Designing a minibinder against quinol monooxygenase

The target is a quinol monooxygenase from Actinomycetes, and the sequence used here may be a single domain of it.

Target sequence: MATIVSATWIAIEGHEGTVAESLQSLVEATHAEPGNLVYEVYVDDAEPRVFRIFEKYVDDDAFQAHIDSPHFSEYGTLGAIPHLEGRERRTFRAL

Starting binder, 63 residues long: SSEKRALIRMLKNLFEILQELIERLKRLIKEGASEEAIESVMKQIEEVIRAIGEIIEELLELL

Here is the predicted structure of the unmutated complex.
Amino acid sequence: MATIVSATWIAIEGHEGTVAESLQSLVEATHAEPGNLVYEVYVDDAEPRVFRIFEKYVDDDAFQAHIDSPHFSEYGTLGAIPHLEGRERRTFRAL
Amino acid sequence: SSEKRALIRMLKNLFEILQELIERLKRLIKEGASEEAIESVMKQIEEVIRAIGEIIEELLELL
Repeated sequence: MATIVSATWIAIEGHEGTVAESLQSLVEATHAEPGNLVYEVYVDDAEPRVFRIFEKYVDDDAFQAHIDSPHFSEYGTLGAIPHLEGRERRTFRAL
Repeated sequence: SSEKRALIRMLKNLFEILQELIERLKRLIKEGASEEAIESVMKQIEEVIRAIGEIIEELLELL
């Protein structure tokens, strides 16, 4: 069953560039994951601190592998998340 | 100040990350994960603790 994830990351004011750089690296590395089907990041034209992340994985194990990956640790956990004012994540089931 | 508030937010984020890493370490040990996987998480914990210390130093400079 495909695992669908929608996340919003809101950067601390003035930290938008740091978050964007980390997310660009995260996107590149995530596309190499065998279980990742989609990983796209969008920035709000009107609010450059707001990043929206759309993700799709072959199953829950593939999503867990993404969270446990060295690149998520480096670019997500250590690179971007400390610089966030807020974040939200929701998961969905494929019909 | 906005600078002080940003540093406090970063500190809060780093403590949340630290908690998550500790839970992951406990899970890896319970599941019998490889020494390499356990060592990697321990290294990340050390990096987070160092970052916390750096943020504290920056906050002290603003007092």

The site combines target loops, carrying I12, H15 and I81 to L84, with helical residues such as D68, S73 and T77 and the strand residue R87. The starting binder meets it mainly through helix 1, with Q44 reaching in from helix 2. All structures and outcomes here are computed predictions, and none was measured. Each variant mutates the current lead, the best binder so far, and is compared with it.

1. What does A6T/M10Y/E47D do to the starting design? Result: It scores far below the start, which remains the lead. Binder M10, on helix 1, originally rests against target H15 and H83, while binder A6 and E47 only graze target I12 and L78, respectively. The variant has no reliable predicted placement. A rigid tyrosine may fit poorly where flexible methionine lay, but the three mutations cannot be separated.

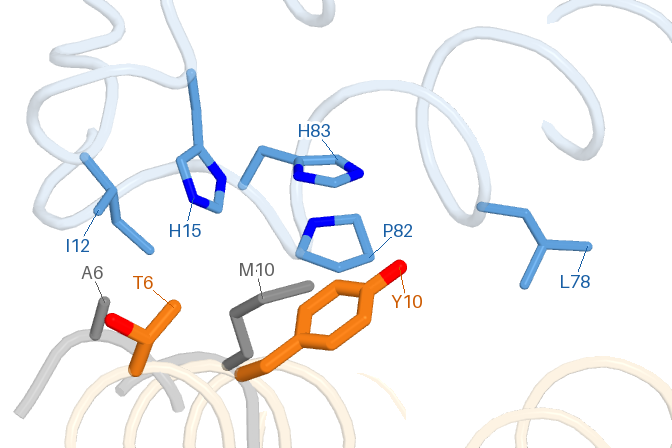
M10Y and A6T near target I12, H15, P82 and H83, with old side chains in gray, new ones in orange and target residues in blue. These views use one predicted model apiece and draw its polar contacts as dashes; the text follows the consensus of the predictions, so the two can differ.

2. How does N13I/L14K/R24H, all on helix 1, fare? Result: The variant lands far below the current lead and is dropped. In the lead, binder N13 hydrogen-bonds to the backbone of target I81, P82 and L84, binder L14 lies against target P82, and binder R24 forms a salt bridge with target D68. Isoleucine cannot make those hydrogen bonds, lysine brings charge to a nonpolar contact, and histidine is short and mostly neutral. Any of these could explain why the modelled binding mode becomes uncertain.

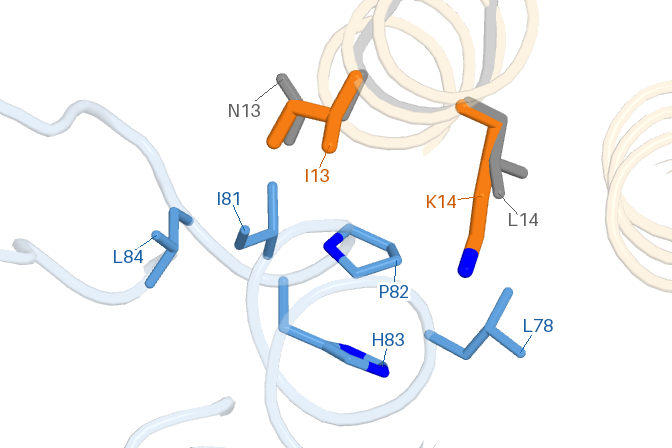
N13I and L14K, with the variant laid onto the earlier design's pose, beside target I81, P82, H83 and L84.

3. What happens with R24K alone? Result: It scores above the current lead and replaces it. Lysine keeps the salt bridge to target D68 but gives up arginine's packing and backbone hydrogen bond there. This suggests that the charge pair is the important part, although the contacts do not explain the gain.

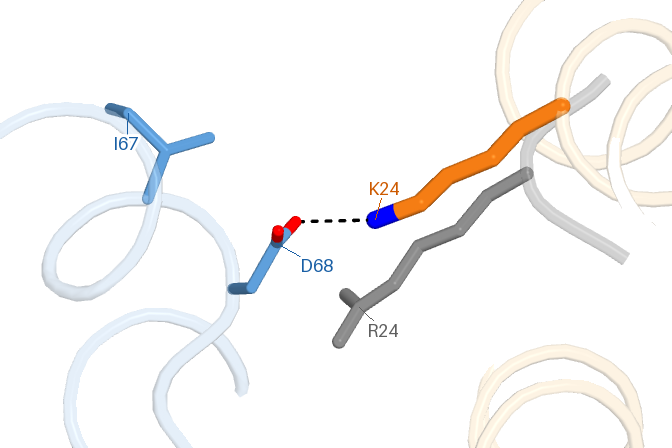
R24K beside target I67 and D68.

4. What follows from R9I/V41I? Result: The pair scores above the current lead, and both mutations are carried forward. Binder I9 retains arginine's contact with target I12 and also reaches target E85. Binder position 41, on helix 2, has no lasting target contact before or after. A nonpolar partner for target I12 is a plausible benefit, though an indirect effect of V41I cannot be excluded.

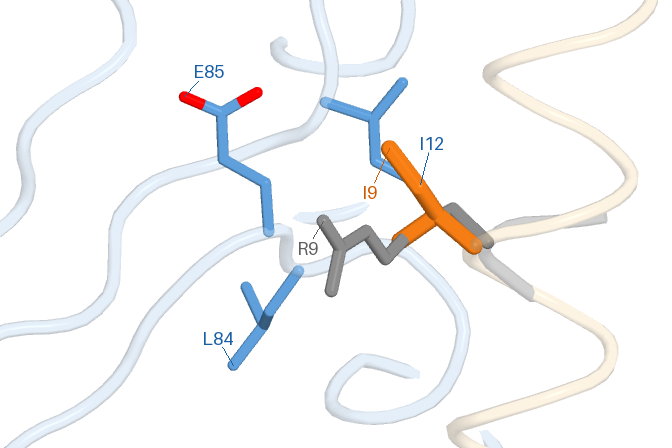
R9I with target I12, L84 and E85.

5. Where does I9Y/M10D/N13V place the design? Result: It falls far below the current lead and is discarded, with no dependable model of the complex. Aspartate puts a short, charged group where binder M10 covered target H15, P82 and H83. Valine cannot reproduce the hydrogen bonds of binder N13, and tyrosine adds bulk beside target I12. Each is a possible cause.

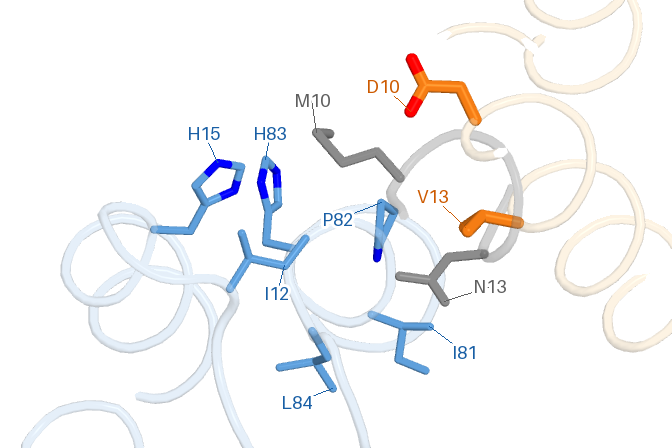
N13V and M10D with target I12, H15 and the loop from I81 to L84.

6. What is the effect of L21K/K24R? Result: This variant scores above the current lead and takes its place. Binder L21 had no consistent target partner, whereas K21 brushes target I67 and T77. The restored binder R24 keeps the salt bridge to target D68 and lies against target Q64. On helix 2, binder I41 now meets target D68, and binder Q44 moves its hydrogen bond from target S73 to the D68 backbone while still touching S73. Binder I9 and M10 lose contact with target E85 and H15, respectively. Since lysine was preferred at position 24 earlier, the gain may come from K21 or the adjusted fit more than from arginine itself.

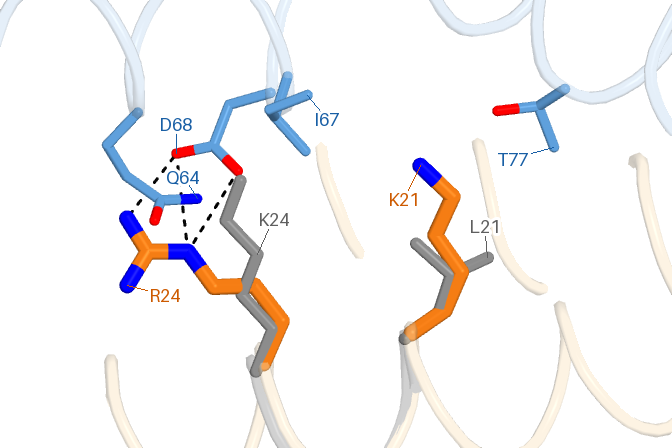
K24R and L21K, with the old binder laid onto the new pose, near target Q64, I67, D68 and T77.

7. How does L14M/K21Y compare? Result: It scores below the current lead and is not kept. Binder M14 touches target P82 as leucine did, and binder Y21 settles against target T77 and L78. Binder R5 gains a salt bridge to target E85, but binder R24 leaves target Q64, and binder I41 and Q44 lose their contacts with target D68. Accommodating the ring may disturb that end of the interface, though L14M may also contribute.

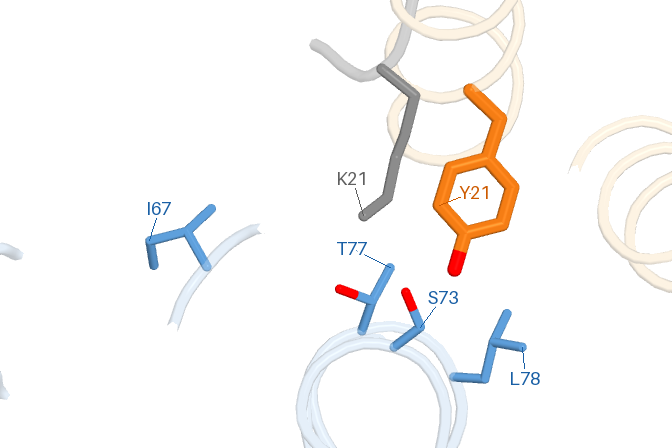
K21Y among target I67, S73, T77 and L78.

8. What comes of I9L/M10H? Result: The design scores far below the current lead, which stands. Binder position 9 still touches target I12, position 10 still touches target P82 and H83, and binder N13 adds packing against target I81. The contacts therefore do not explain the drop. One possibility is that a polar histidine ring suits this patch less well than methionine.

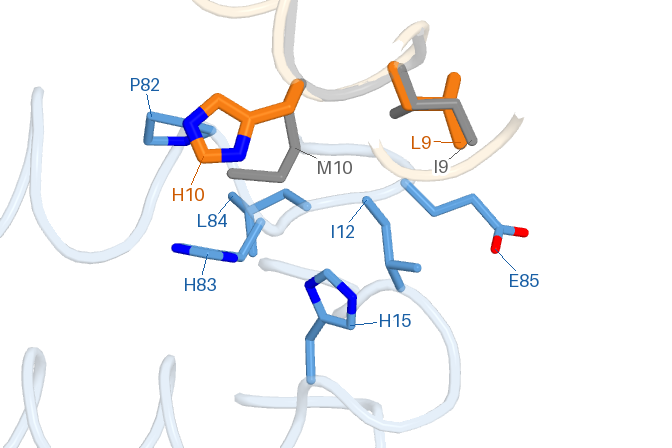
M10H and I9L near target I12, H15, P82 and H83.

9. And M10I on its own? Result: It comes in below the current lead, so methionine stays. Binder I10 keeps the contact with target P82 but loses target H83. The shorter, branched isoleucine probably cannot span both loop residues as methionine does.

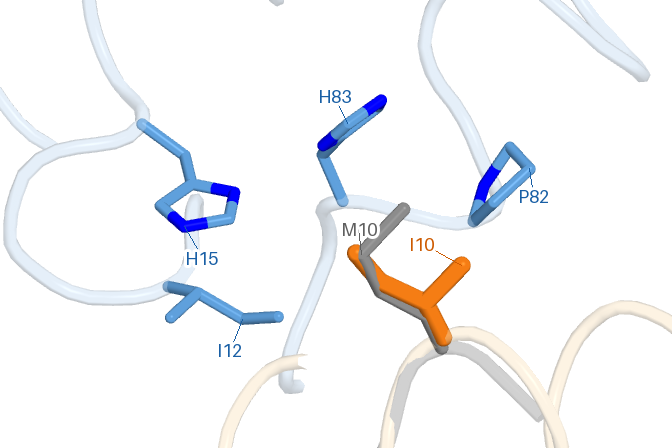
M10I with target I12, H15, P82 and H83.

10. What does R24M change? Result: This single mutation scores far below the current lead and is dropped. Binder R24 touched target Q64 and paired with target D68, whereas neutral methionine only skims D68. Binder I41 and Q44 also lose their contacts with that residue. Together with the lysine variant, this suggests that a positive charge at position 24 holds both binder helices near target D68.

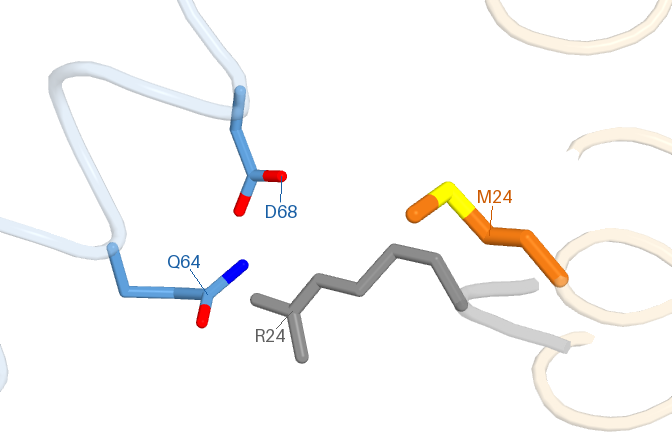
R24M beside target Q64 and D68.

11. How does the design respond to N13H/I17M? Result: It scores below the current lead, and neither mutation is retained. Binder H13 rests on target I81 and P82 but hydrogen-bonds only to the backbone of target L84. Binder M17 touches target T77 and I81, as isoleucine did. Binder K21 and R24 add packing against target T77 and D68, respectively, while the salt bridge from binder E20 to target R87 disappears. The lost polar interactions may outweigh the added packing.

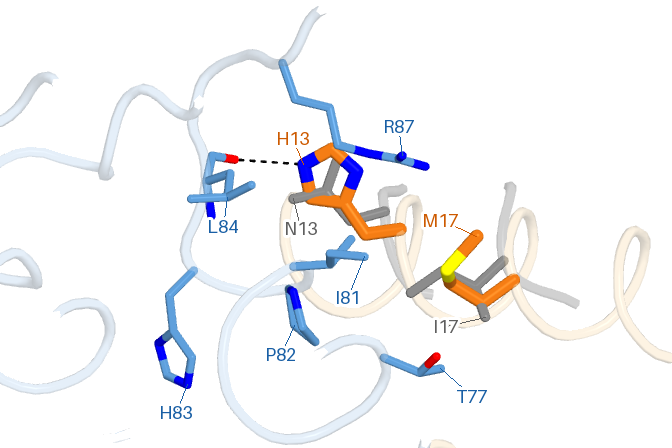
N13H and I17M with target T77, I81, P82, L84 and R87.

12. What about R5Y/L14M? Result: The variant places below the current lead and is set aside. Binder R5 lightly touched target E85, while tyrosine finds no stable partner. Binder M14 keeps the contact with target P82, and binder E47 gains a hydrogen bond to target S73 and packing against target L78. These contacts give no clear reason for the decline. Both variants containing L14M score lower, but neither isolates it.

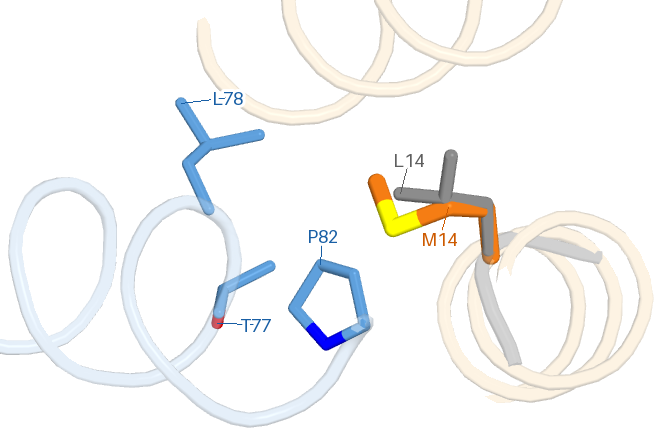
L14M near target T77, L78 and P82.

13. Where does L14D/K21R/E47F stand? Result: It scores far below the current lead and goes no further. In the lead, binder L14 lies against target P82, binder K21 grazes target I67 and T77, and binder E47 grazes target S73 and L78. The variant cannot be placed on the target with confidence. As with L14K, a charge beside the proline ring is a reasonable suspect, although the arginine or the bulky phenylalanine could also be responsible.

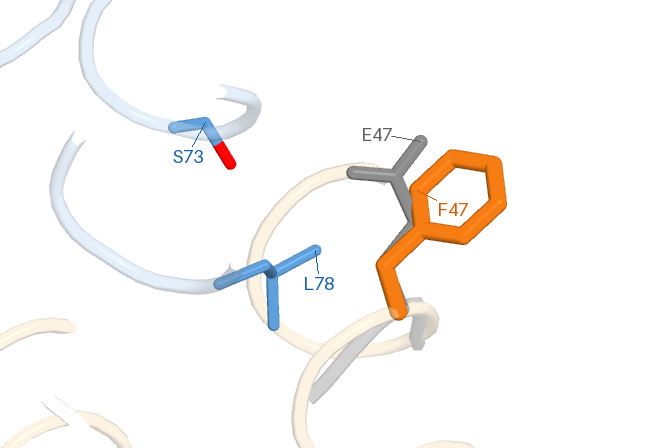
E47F, with the variant laid onto the earlier design's pose, beside target S73 and L78.

14. What happens with E20D/R24M? Result: The score is far below that of the current lead, which is unchanged. Binder E20 and R24 formed salt bridges with target R87 and D68, and neither replacement holds a target contact. Binder I41 and Q44 also come away, though binder I9 regains target E85. Aspartate may be too short to reach target R87, but R24M alone already causes a large drop, so the cost of E20D is unclear.

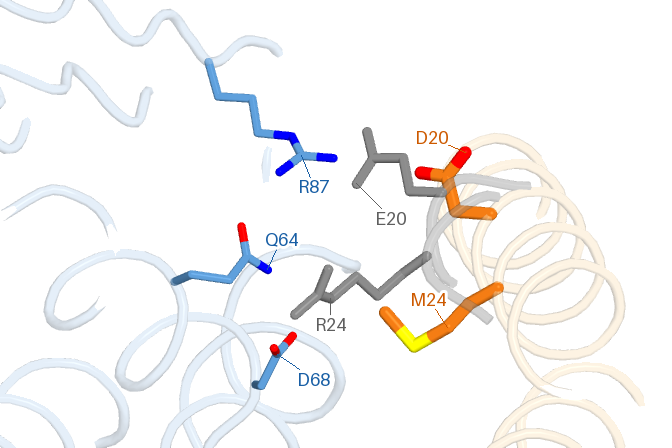
R24M and E20D with target Q64, D68 and R87.

15. What does I17G/Q44D do? Result: It scores about level with the current lead, which is kept. Binder I17 covered target T77 and I81, while glycine hardly reaches T77. Binder D44 loses glutamine's hydrogen bond to the target D68 backbone and only brushes target S73. Binder R24 and I41 also lose packing against target Q64 and D68. New contacts may compensate: binder A6 meets target I12, binder N13 leans on target I81, and binder K21 hydrogen-bonds to target S73.

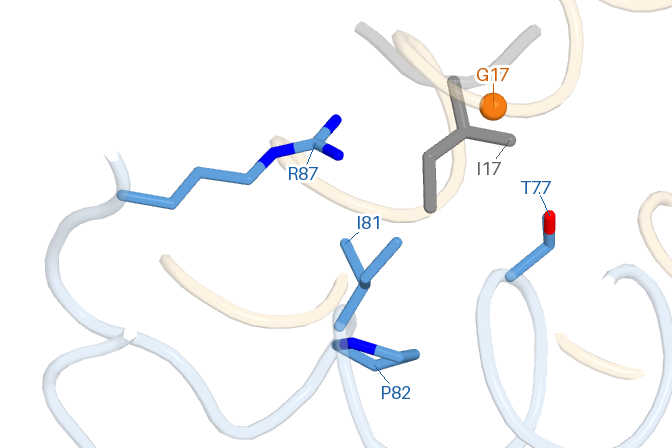
I17G near target T77, I81, P82 and R87.

16. How does S40N/E47D/V48I, all on helix 2, fare? Result: It scores above the current lead and becomes the new one. Binder S40 scarcely reached target D68, whereas the longer asparagine hydrogen-bonds to its backbone. Binder I48 sits against target T77, where valine only grazed T77 and L78. Binder D47 keeps a faint contact with target L78 and leaves target S73. Binder N13 adds packing against target I81, and binder K21 gains a hydrogen bond to the target I67 backbone. Extra reach at positions 40 and 48 plausibly helps, but no single mutation can be credited.

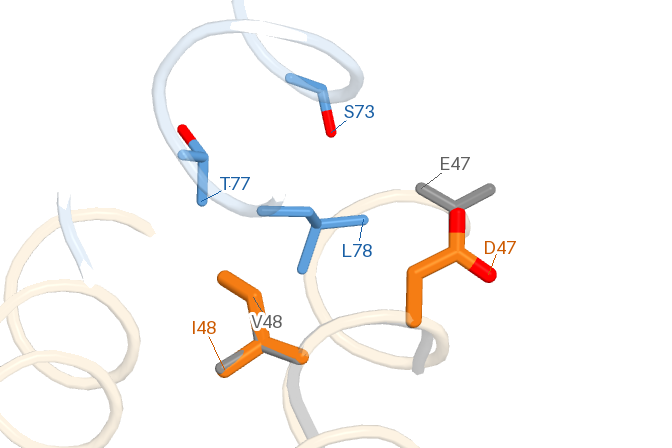
V48I and E47D beside target S73, T77 and L78.

Variant 16 is the best design overall. It scores far above the start and has a confidently predicted interface. It carries R9I/L21K/S40N/V41I/E47D/V48I, with position 24 back at its original arginine.

Final sequence: SSEKRALIIMLKNLFEILQEKIERLKRLIKEGASEEAIENIMKQIEDIIRAIGEIIEELLELL

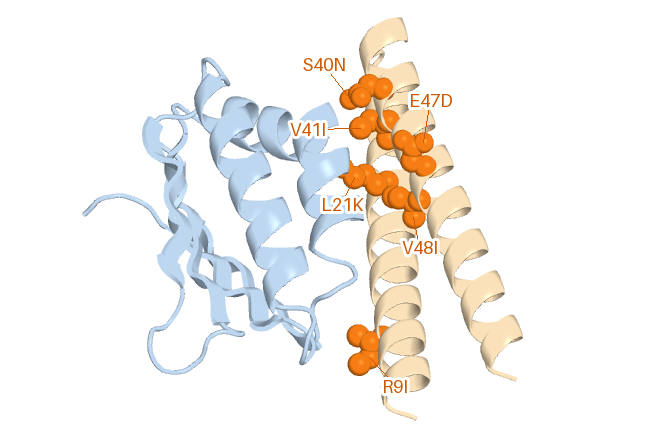
The whole final complex, with the target in pale blue, the binder in pale orange and side chains that differ from the start as orange spheres.

What does this target want from a binder? The predictions favor a long, positive side chain at binder position 24, arginine or lysine, paired with target D68. At the target loop from I81 to L84, they favor binder N13 for backbone hydrogen bonds, flexible M10 across target P82 and H83, and nonpolar L14 against target P82. Single mutations support the preferences at positions 10 and 24, while the others are inferred from combined changes.

Around these, the favored design places binder I9 against target I12, pairs binder E20 with target R87, and extends binder K21 to the target I67 backbone. Its helix 2 offers the amides N40 and Q44 to the target D68 backbone, with binder I41 and I48 resting on target D68 and T77. Binder I17 and Q44 appear more tolerant, at least when changed together. The predictions argue against removing the charge at position 24 or putting isoleucine at position 10. With less certainty, they also disfavor rings or acids at position 10, nonpolar side chains at position 13, and either charge at position 14.